Researcher: The target is the rice protein Os07g0647600, from Oryza sativa subsp. japonica, or possibly one domain of it. The binder is a nanobody.

Target sequence: MSQTQCSKVVRGRGRNKRKWTADEDEELVKALCEVSLDPRFKVEGGGFKNCYSQGIENILAQRLPGRGIRSSPHVDSRLKVLKRKYYAIKDMLALPRFSWDGMRKMIQCEKELYDAHCKDHPRAKSLYGIPFPYFDTFDVIYGKDRTGREEEELSAPW

Starting nanobody: QVQLQESGGGLVQAGGSLRLSCAASGSISGLNSMGWYRQAPGKEREFVATIVIAILEKYADSVKGRFTISRDNAKNTVYLQMNSLKPEDTAVYYCAVGPGPDGDRLSKVDYWGQGTQVTVSS

Here is the predicted structure of the unmutated complex.
């Protein structure tokens, strides 16, 4: 009976569901910005080297010592969550009657319109009336990756 | 061509607050750093604060804890909230815009505002 591998994987999953505080999220996004501007993490033809989350881990170890934040799974998982929120907001802002409130850092729309959108787009749930303070930052870093070819030709303020 | 519109300067008592604004217009694509320098009479222009990619804030040591920089990307506007002002903060404050990440280096500023006077009386 071999059960030891399953038990250790379950314990690993517990660590993968680390809770991030607001100060940890802020430092994570700052580290992402620093790495995104650092040529050591760029590949030929654009994009980032696979090791860029190690660079983020190293920055977080200096700025948030003792938190135990690792590139895998912690940094990778949290960036995926934040990036998903960014894209959900970006997609809504491409639709009529959705706009961005730059003061409150949240989408602006009629509640009924938001609810209807969420029925077909579950990743947009839990964003109504909830600030996402990193939207502008993610838009600078990732704004062309999902809609880049067409948005590069458009200069529309939001 | 980039145009910078500064506002918010003035006369204030020591311990008071002012908020500077700088709105950028024109060909601003790729300008990741917006910030402020200042120049007192008889002194060299010196770095005050910059914000890179809307979140990376850098401050001169002399203003840390008293000044806060922020940026509204939708309006392409940078703000400098100046609290606990001292007479030594008296200077002309210049909006400074460049490609980043070196917004805290004078030689890396591409565009300057016309400047706004800040005077702190004792």
């Amino acid at each position: 009976m071999s059960q030891t591998q399953c038990s250790k994987v379950v314990r690993g999953r517990g660590r993968n569901k680390r809770k991030w505080t607001a100060d940890e999220d802020e430092e994570l996004v700052k580290a992402l910005c620093e790495v995104s501007l650092d040529p050591r993490f760029k590949v030929e033809g654009g994009g980032f080297k696979n090791c860029y989350s190690q660079g983020i881990e190293n920055i977080l170890a200096q700025r948030l010592p003792g938190r135990g934040i690792r590139s895998s799974p912690h940094v990778d998982s949290r960036l995926k969550v934040l990036k998903r929120k960014y894209y959900a907001i970006k997609d809504m802002l491409a639709l009529p009657r959705f706009s961005w409130d730059g003061m409150r850092k949240m989408i602006q729309c009629e509640k009924e319109l938001y609810d209807a959108h969420c029925k077909d787009h579950p990743r947009a749930k839990s964003l109504y009336g909830i600030p996402f303070p990193y939207f502008d930052t993610f838009d600078v870093i990732y704004g062309k990756d999902r809609t880049g070819r067409e948005e590069e030709e458009l200069s529309a303020p939001w | 061509q980039v145009q910078l519109q500064e506002s918010g300067g003035g006369l204030v008592q020591a311990g008071g607050s002012l908020r500077l604004s700088c709105a950028a217009s024109g060909s601003i694509s790729g300008l990741n750093s917006m910030g402020w320098y200042r120049q007192a009479p008889g002194k060299e222009r010196e770095f005050v604060a910059t914000i890179v990619i809307a979140i990376l804030e850098k401050y001169a040591d002399s203003v840390k804890g008293r000044f806060t920089i922020s940026r509204d990307n939708a309006k392409n506007t940078v703000y400098l909230q100046m609290n606990s002002l001292k007479p030594e903060d008296t200077a002309v404050y210049y909006c400074a815009v460049g490609p980043g990440p070196d917004g805290d280096r004078l030689s890396k500023v591409d565009y300057w505002g016309q400047g706004t006077q800040v005077t702190v009386s004792s």

Where does the nanobody sit?

Modeller: On a mostly helical patch, where the target's nonpolar V29, C33, L37 and V140 lie among K30, E34, Y134, D136 and T137. The nanobody reaches it mainly through I53, I55 and L56 in its CDR2 loop, with framework N73 against target D136 and CDR3 P101 against target L37. Numbering runs sequentially along each chain, not by an antibody scheme. All structures and binding changes here come from computational prediction, not laboratory measurement.

Researcher: Take each variant against the best design so far. Binder L56 rests against the target's K30, C33 and E34. What does L56->I do?

Modeller: It comes out behind in the prediction, with no reliable placement on the target, so leucine stays. The two are equally large, which suggests that where the side chain branches matters here.

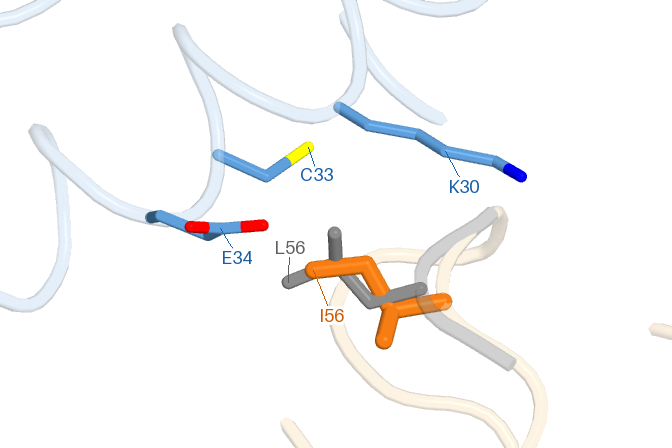
L56->I near target K30, C33 and E34, with the old side chain gray, the new one orange and target residues blue. Only one of the repeated predictions is pictured each time, with dashes for its possible hydrogen bonds; the text counts only contacts that most of the models share.

Researcher: Binder V52, also in CDR2, only grazes target L37. What about V52->N?

Modeller: That is predicted to diminish binding and is dropped. The complex becomes uncertain. So light a contact explains little, though valine may help support the loop.

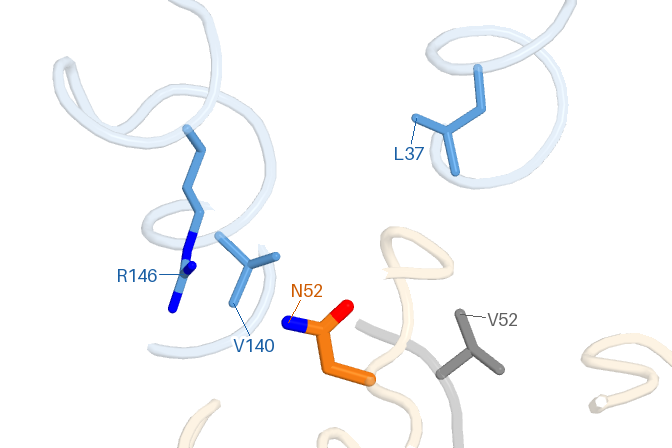
V52->N with target L37, V140 and R146.

Researcher: Binder I55 lies against target V29, K30, C33 and Y134. How does I55->V fare?

Modeller: It falls behind in the prediction, and isoleucine remains. No dependable binding arrangement emerges. Valine is one carbon smaller and probably fills this space less well.

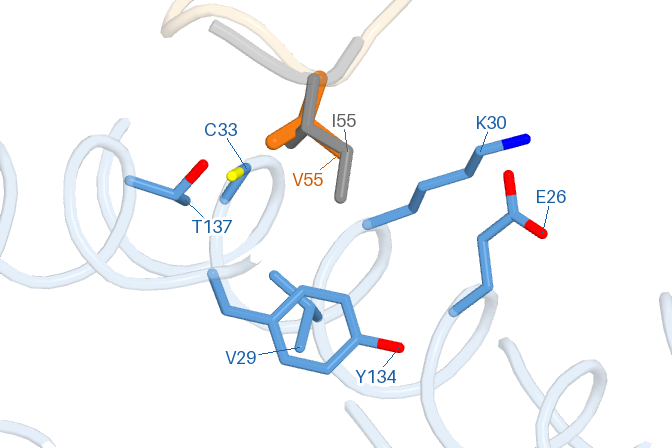
I55->V with target V29, K30, C33 and Y134.

Researcher: Next door, binder A54 just brushes target D136 and T137. And A54->F?

Modeller: This mutation is predicted to boost binding and is carried forward. F54 lies against target D136 and V140, so the ring likely covers surface that alanine's methyl group cannot reach.

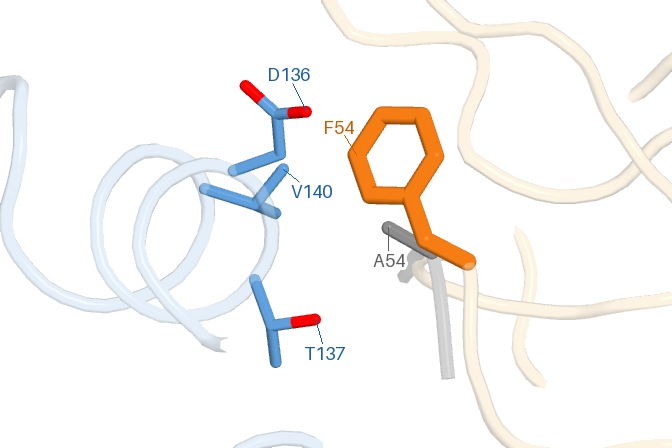
A54->F with target D136, T137 and V140.

Researcher: In the binder's CDR1, L31 has no consistent contact and N32 skims target V140. What happens with L31->R plus N32->Y?

Modeller: The pair comes out ahead in the prediction, and both join F54 in the best design so far. Y32 settles against V140, while R31 finds no regular partner. Added cover over the valine may help, but neither mutation is tested alone.

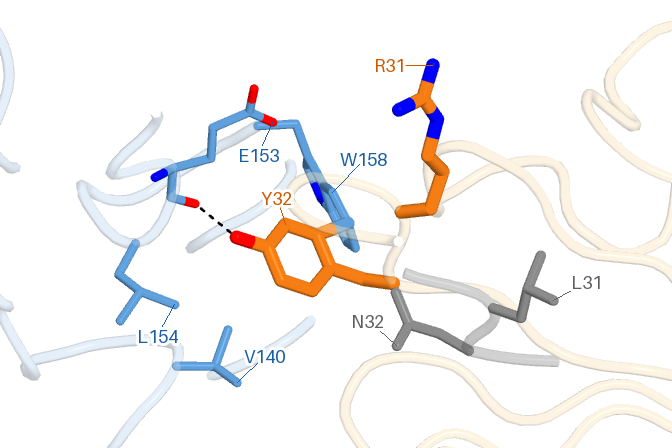
L31->R and N32->Y with target V140, E153, L154 and W158.

Researcher: Binder I53 contacts target C33, L37, T137 and V140, with a backbone hydrogen bond to T137. Binder P101 now only grazes L37. What of I53->R with P101->F?

Modeller: Together they are predicted to diminish binding, and neither is kept. R53 retains C33, L37, V140 and the backbone bond, and adds a hydrogen bond to target S36, while F101 leans on L37. However, the nanobody shifts and its Y32 leaves V140. Placing a charge among nonpolar residues may cost more than the new bond returns.

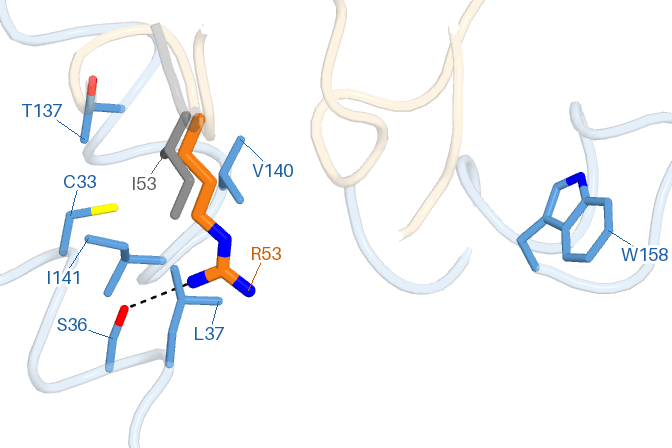
I53->R with target C33, S36, L37, T137 and V140.

Researcher: Back at binder L56, beside target K30, C33 and E34, what does L56->Q give?

Modeller: It comes out far behind in the prediction, with no trustworthy placement, and is discarded. Although lysine and glutamate have charged tips, leucine probably uses their hydrocarbon stems and the cysteine, a surface less suited to a polar amide.

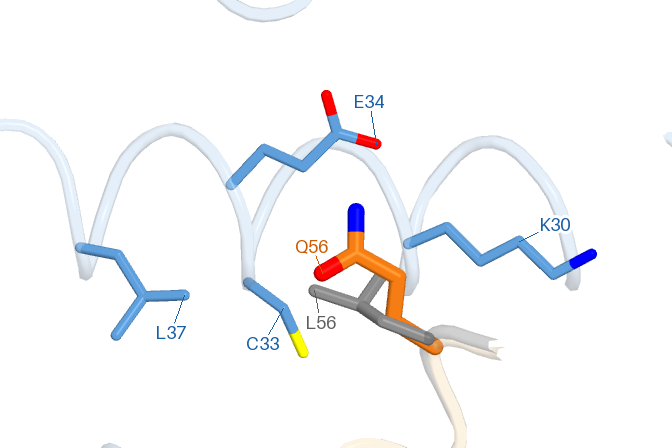
L56->Q, laid onto the earlier design's pose, with target K30, C33, E34 and L37.

Researcher: Binder S29 in CDR1 makes no lasting contact, while F54 meets target D136 and V140. How about S29->R and F54->R together?

Modeller: They are predicted to diminish binding sharply, so both are left out. The complex is too uncertain to assign contacts. Losing the ring against V140 is a plausible cause, even with acidic D136 nearby, but R29 could contribute.

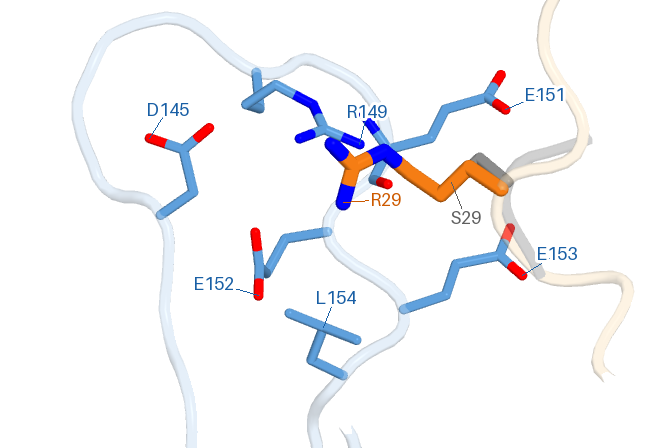
S29->R, laid onto the earlier design's pose, with target D145, R149, E151, E152 and E153.

Researcher: Binder G30 has no regular partner, and I53 touches target C33, L37, T137 and V140. What follows from G30->I with I53->V?

Modeller: That variant lands far behind in the prediction and is set aside. I30 reaches V140, but V53 keeps only C33 and V140, losing the backbone bond too. The nanobody moves, its Y32 and N73 lose their contacts, and its R31 approaches the target's similarly charged K42. Too little bulk at 53 may be responsible, though I30 could also disturb CDR1.

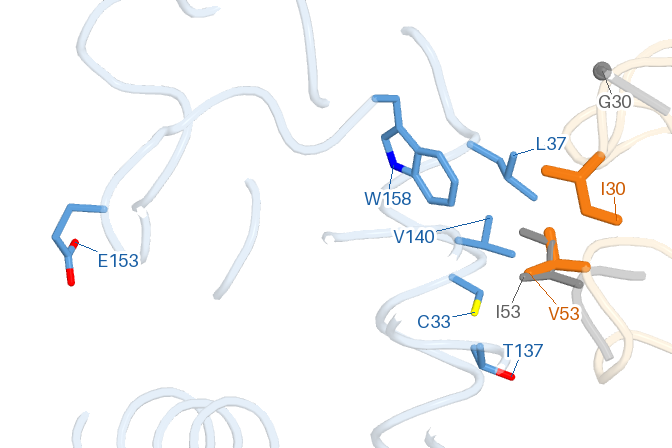
G30->I and I53->V with target C33, L37, T137 and V140.

Researcher: What if binder F54, against target D136 and V140, changes alone, as F54->L?

Modeller: Leucine comes out behind in the prediction, so F54 stays. L54 touches D136 but not V140. Binder I53 also stops resting on target T137, and binder N73 leaves D136. The ring's reach seems to matter, perhaps partly by seating other residues.

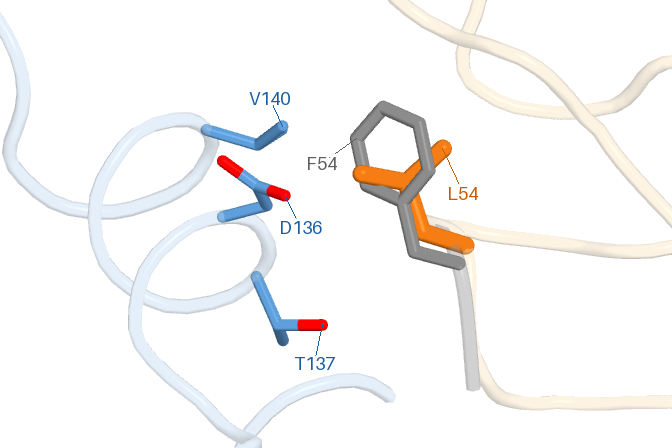
F54->L with target D136, T137 and V140.

Researcher: Binder Y32 sits against target V140. What does Y32->F change?

Modeller: Predicted binding is about level, and tyrosine is retained. F32 makes the same contact, suggesting that the hydroxyl adds little.

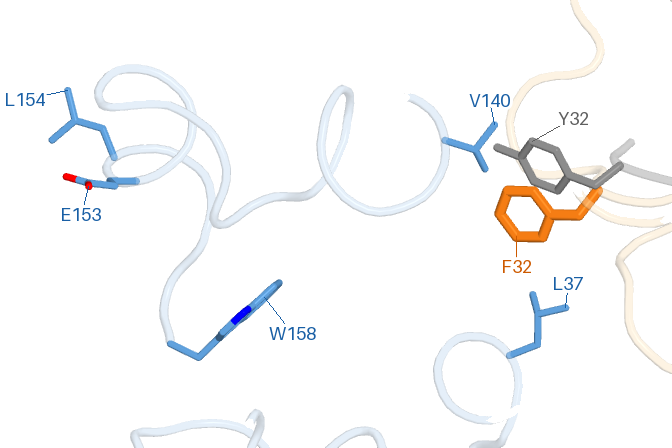
Y32->F with target L37, V140, E153, L154 and W158.

Researcher: Binder I53 spans target C33, L37, T137 and V140, and P101 lightly touches L37. How does I53->R do alongside P101->G?

Modeller: It finishes far behind in the prediction, and neither mutation is adopted. R53 again bonds to target S36 and T137, the nanobody again shifts, and its Y32 loses V140. G101 has no stable contact. The two R53 variants differ only at 101, so glycine appears less suitable there than phenylalanine, perhaps because it leaves L37 uncovered or loosens CDR3.

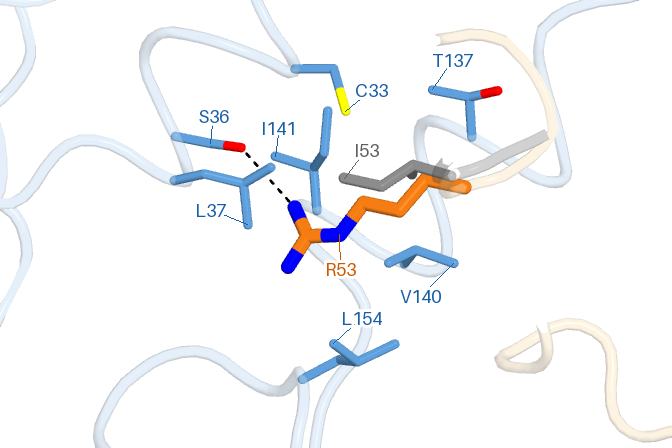
I53->R with target C33, S36, L37, T137, V140 and I141.

Researcher: Binder V52 brushes target L37, and L56 meets K30, C33 and E34. What about V52->I with L56->Y?

Modeller: The combination is predicted to diminish binding greatly and is dropped. There is no reliable arrangement to inspect. Both side chains grow, so crowding is possible, but their effects cannot be separated.

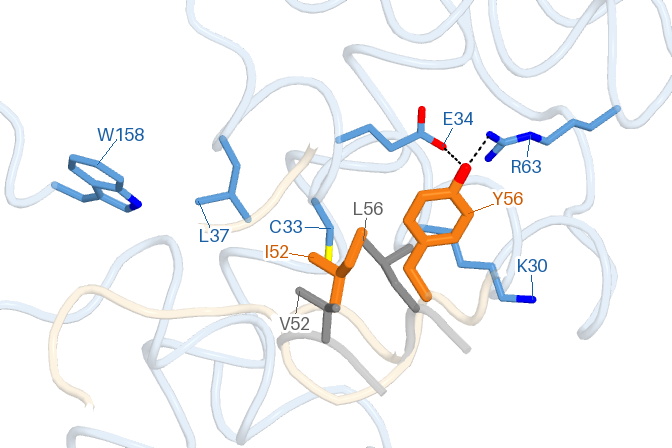
V52->I and L56->Y with target K30, C33, E34 and L37.

Researcher: In CDR1, binder G30 lacks a consistent contact and Y32 touches target V140. What comes of G30->N plus Y32->D?

Modeller: The prediction is essentially unchanged, so G30 and Y32 remain. D32 has no regular partner, but N30 takes up V140. Binder R31 gains target L37, while binder N73 loses target D136. These exchanges may cancel out, and a ring at 32 appears dispensable in this setting.

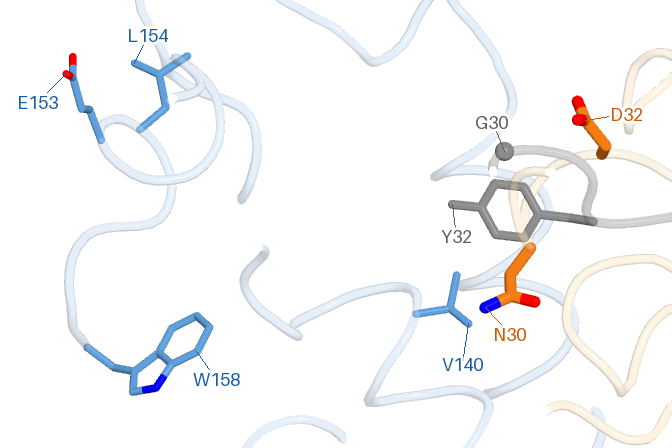
G30->N and Y32->D with target V140, E153, L154 and W158.

Researcher: Binder G100 in CDR3 makes no sustained contact. And G100->K?

Modeller: It comes out roughly even in the prediction and is not taken forward. The nanobody shifts, but K100 finds no lasting partner either, which may be why the charge makes little difference.

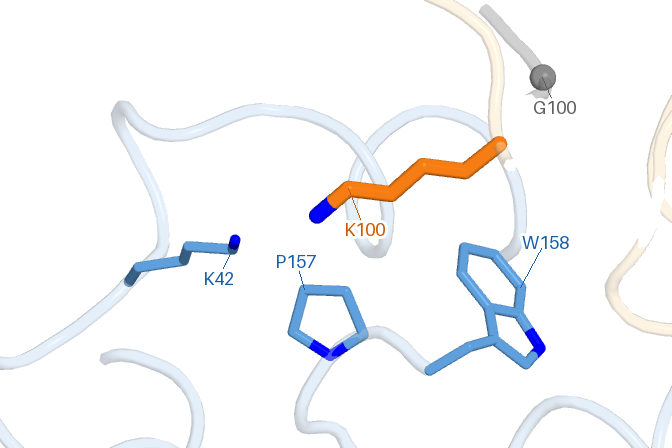
G100->K with target K42, P157 and W158.

Researcher: Binder I53 still contacts target C33, L37, T137 and V140. What does I53->F do?

Modeller: It is predicted to boost binding strongly and enters the best design so far. F53 keeps C33, L37 and V140 and reaches target I141. It no longer rests on T137, but the backbone hydrogen bond survives. Binder R31 also replaces Y32 against V140. A large, uncharged ring probably fills this nonpolar patch more completely.

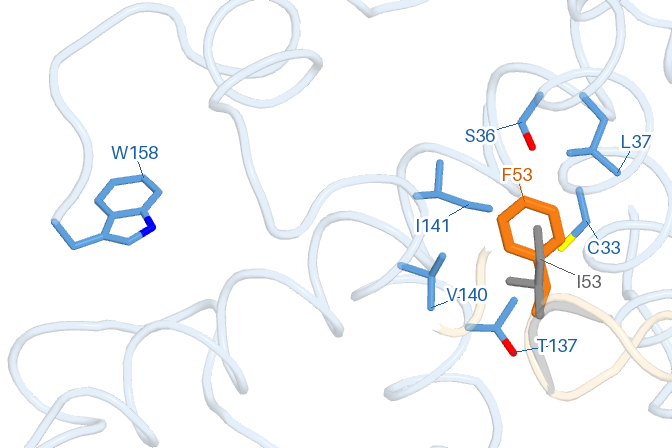
I53->F with target C33, L37, T137, V140 and I141.

Researcher: Now binder R31 touches target V140, and I55 lies against V29, K30 and Y134. How do R31->L and I55->Y fare together?

Modeller: They come out far behind in the prediction, without a dependable placement, and neither is kept. Tyrosine may be too bulky at 55, although removing the arginine could matter too.

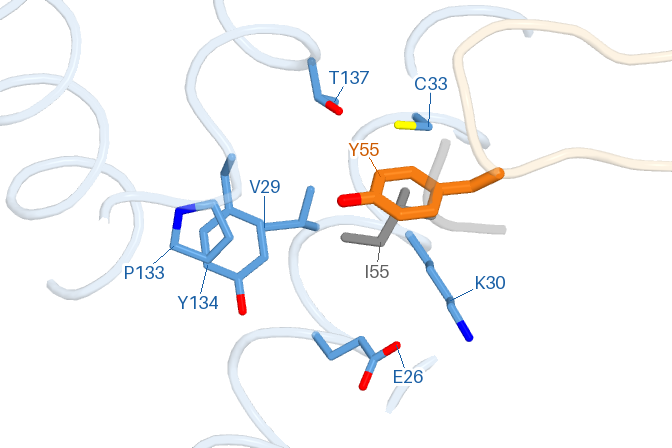
I55->Y with target E26, V29, K30, C33 and Y134.

Researcher: And I55->F alone, at that same spot against target V29, K30 and Y134?

Modeller: It is predicted to diminish binding severely, so I55 stays. The complex is again uncertain, but here the change at 55 is enough by itself. With valine also behind, the space seems closely matched to isoleucine's size and shape.

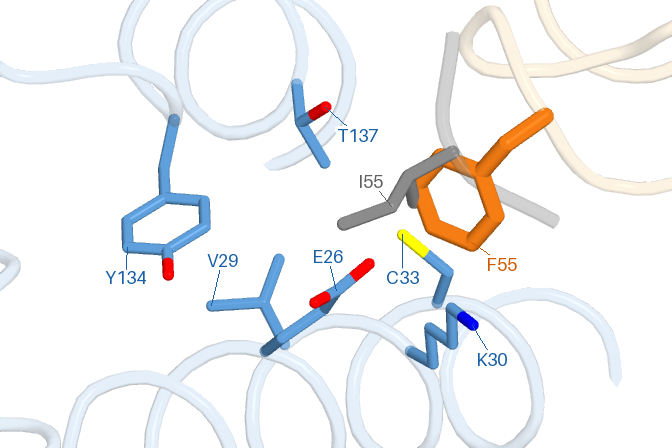
I55->F with target E26, V29, K30, C33 and Y134.

Researcher: Which design is best overall?

Modeller: The one carrying L31->R, N32->Y, I53->F and A54->F. It comes out far ahead of the start in the prediction, with a confidently modelled interface.

Final nanobody: QVQLQESGGGLVQAGGSLRLSCAASGSISGRYSMGWYRQAPGKEREFVATIVFFILEKYADSVKGRFTISRDNAKNTVYLQMNSLKPEDTAVYYCAVGPGPDGDRLSKVDYWGQGTQVTVSS

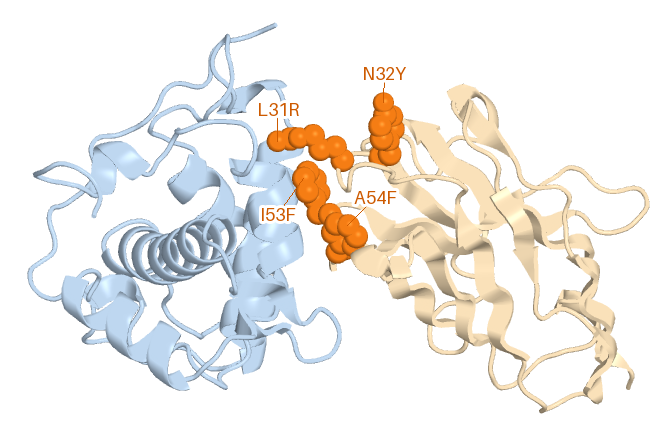
The whole final complex, with the target pale blue, the binder pale orange and side chains that differ from the start as orange spheres.

Researcher: What does this target want from a binder?

Modeller: The predictions favor a hydrophobic stretch at binder positions 53 to 56, with a particular shape at each. Phenylalanine suits 53, covering target C33, L37, V140 and I141 while its backbone bonds to T137. It also suits 54, over target D136 and V140. Among the residues tried, isoleucine is preferred at 55, against target V29, K30 and Y134, and leucine at 56, against K30, C33 and E34.

Around that core, binder N73 hydrogen-bonds to target D136, P101 touches L37 and R31 touches V140. Binder R31 and Y32 are favored as a pair, though positions 32 and 100 tolerate some change.

The predictions argue against smaller side chains at 54 or 55, rings at 55, altered branching at 56, and polar amides at 52 or 56. Arginine at 53 or 54 and valine at 53 also look unfavorable, although each appears only alongside another mutation. Despite the charged residues around this site, close nonpolar fit seems to count most.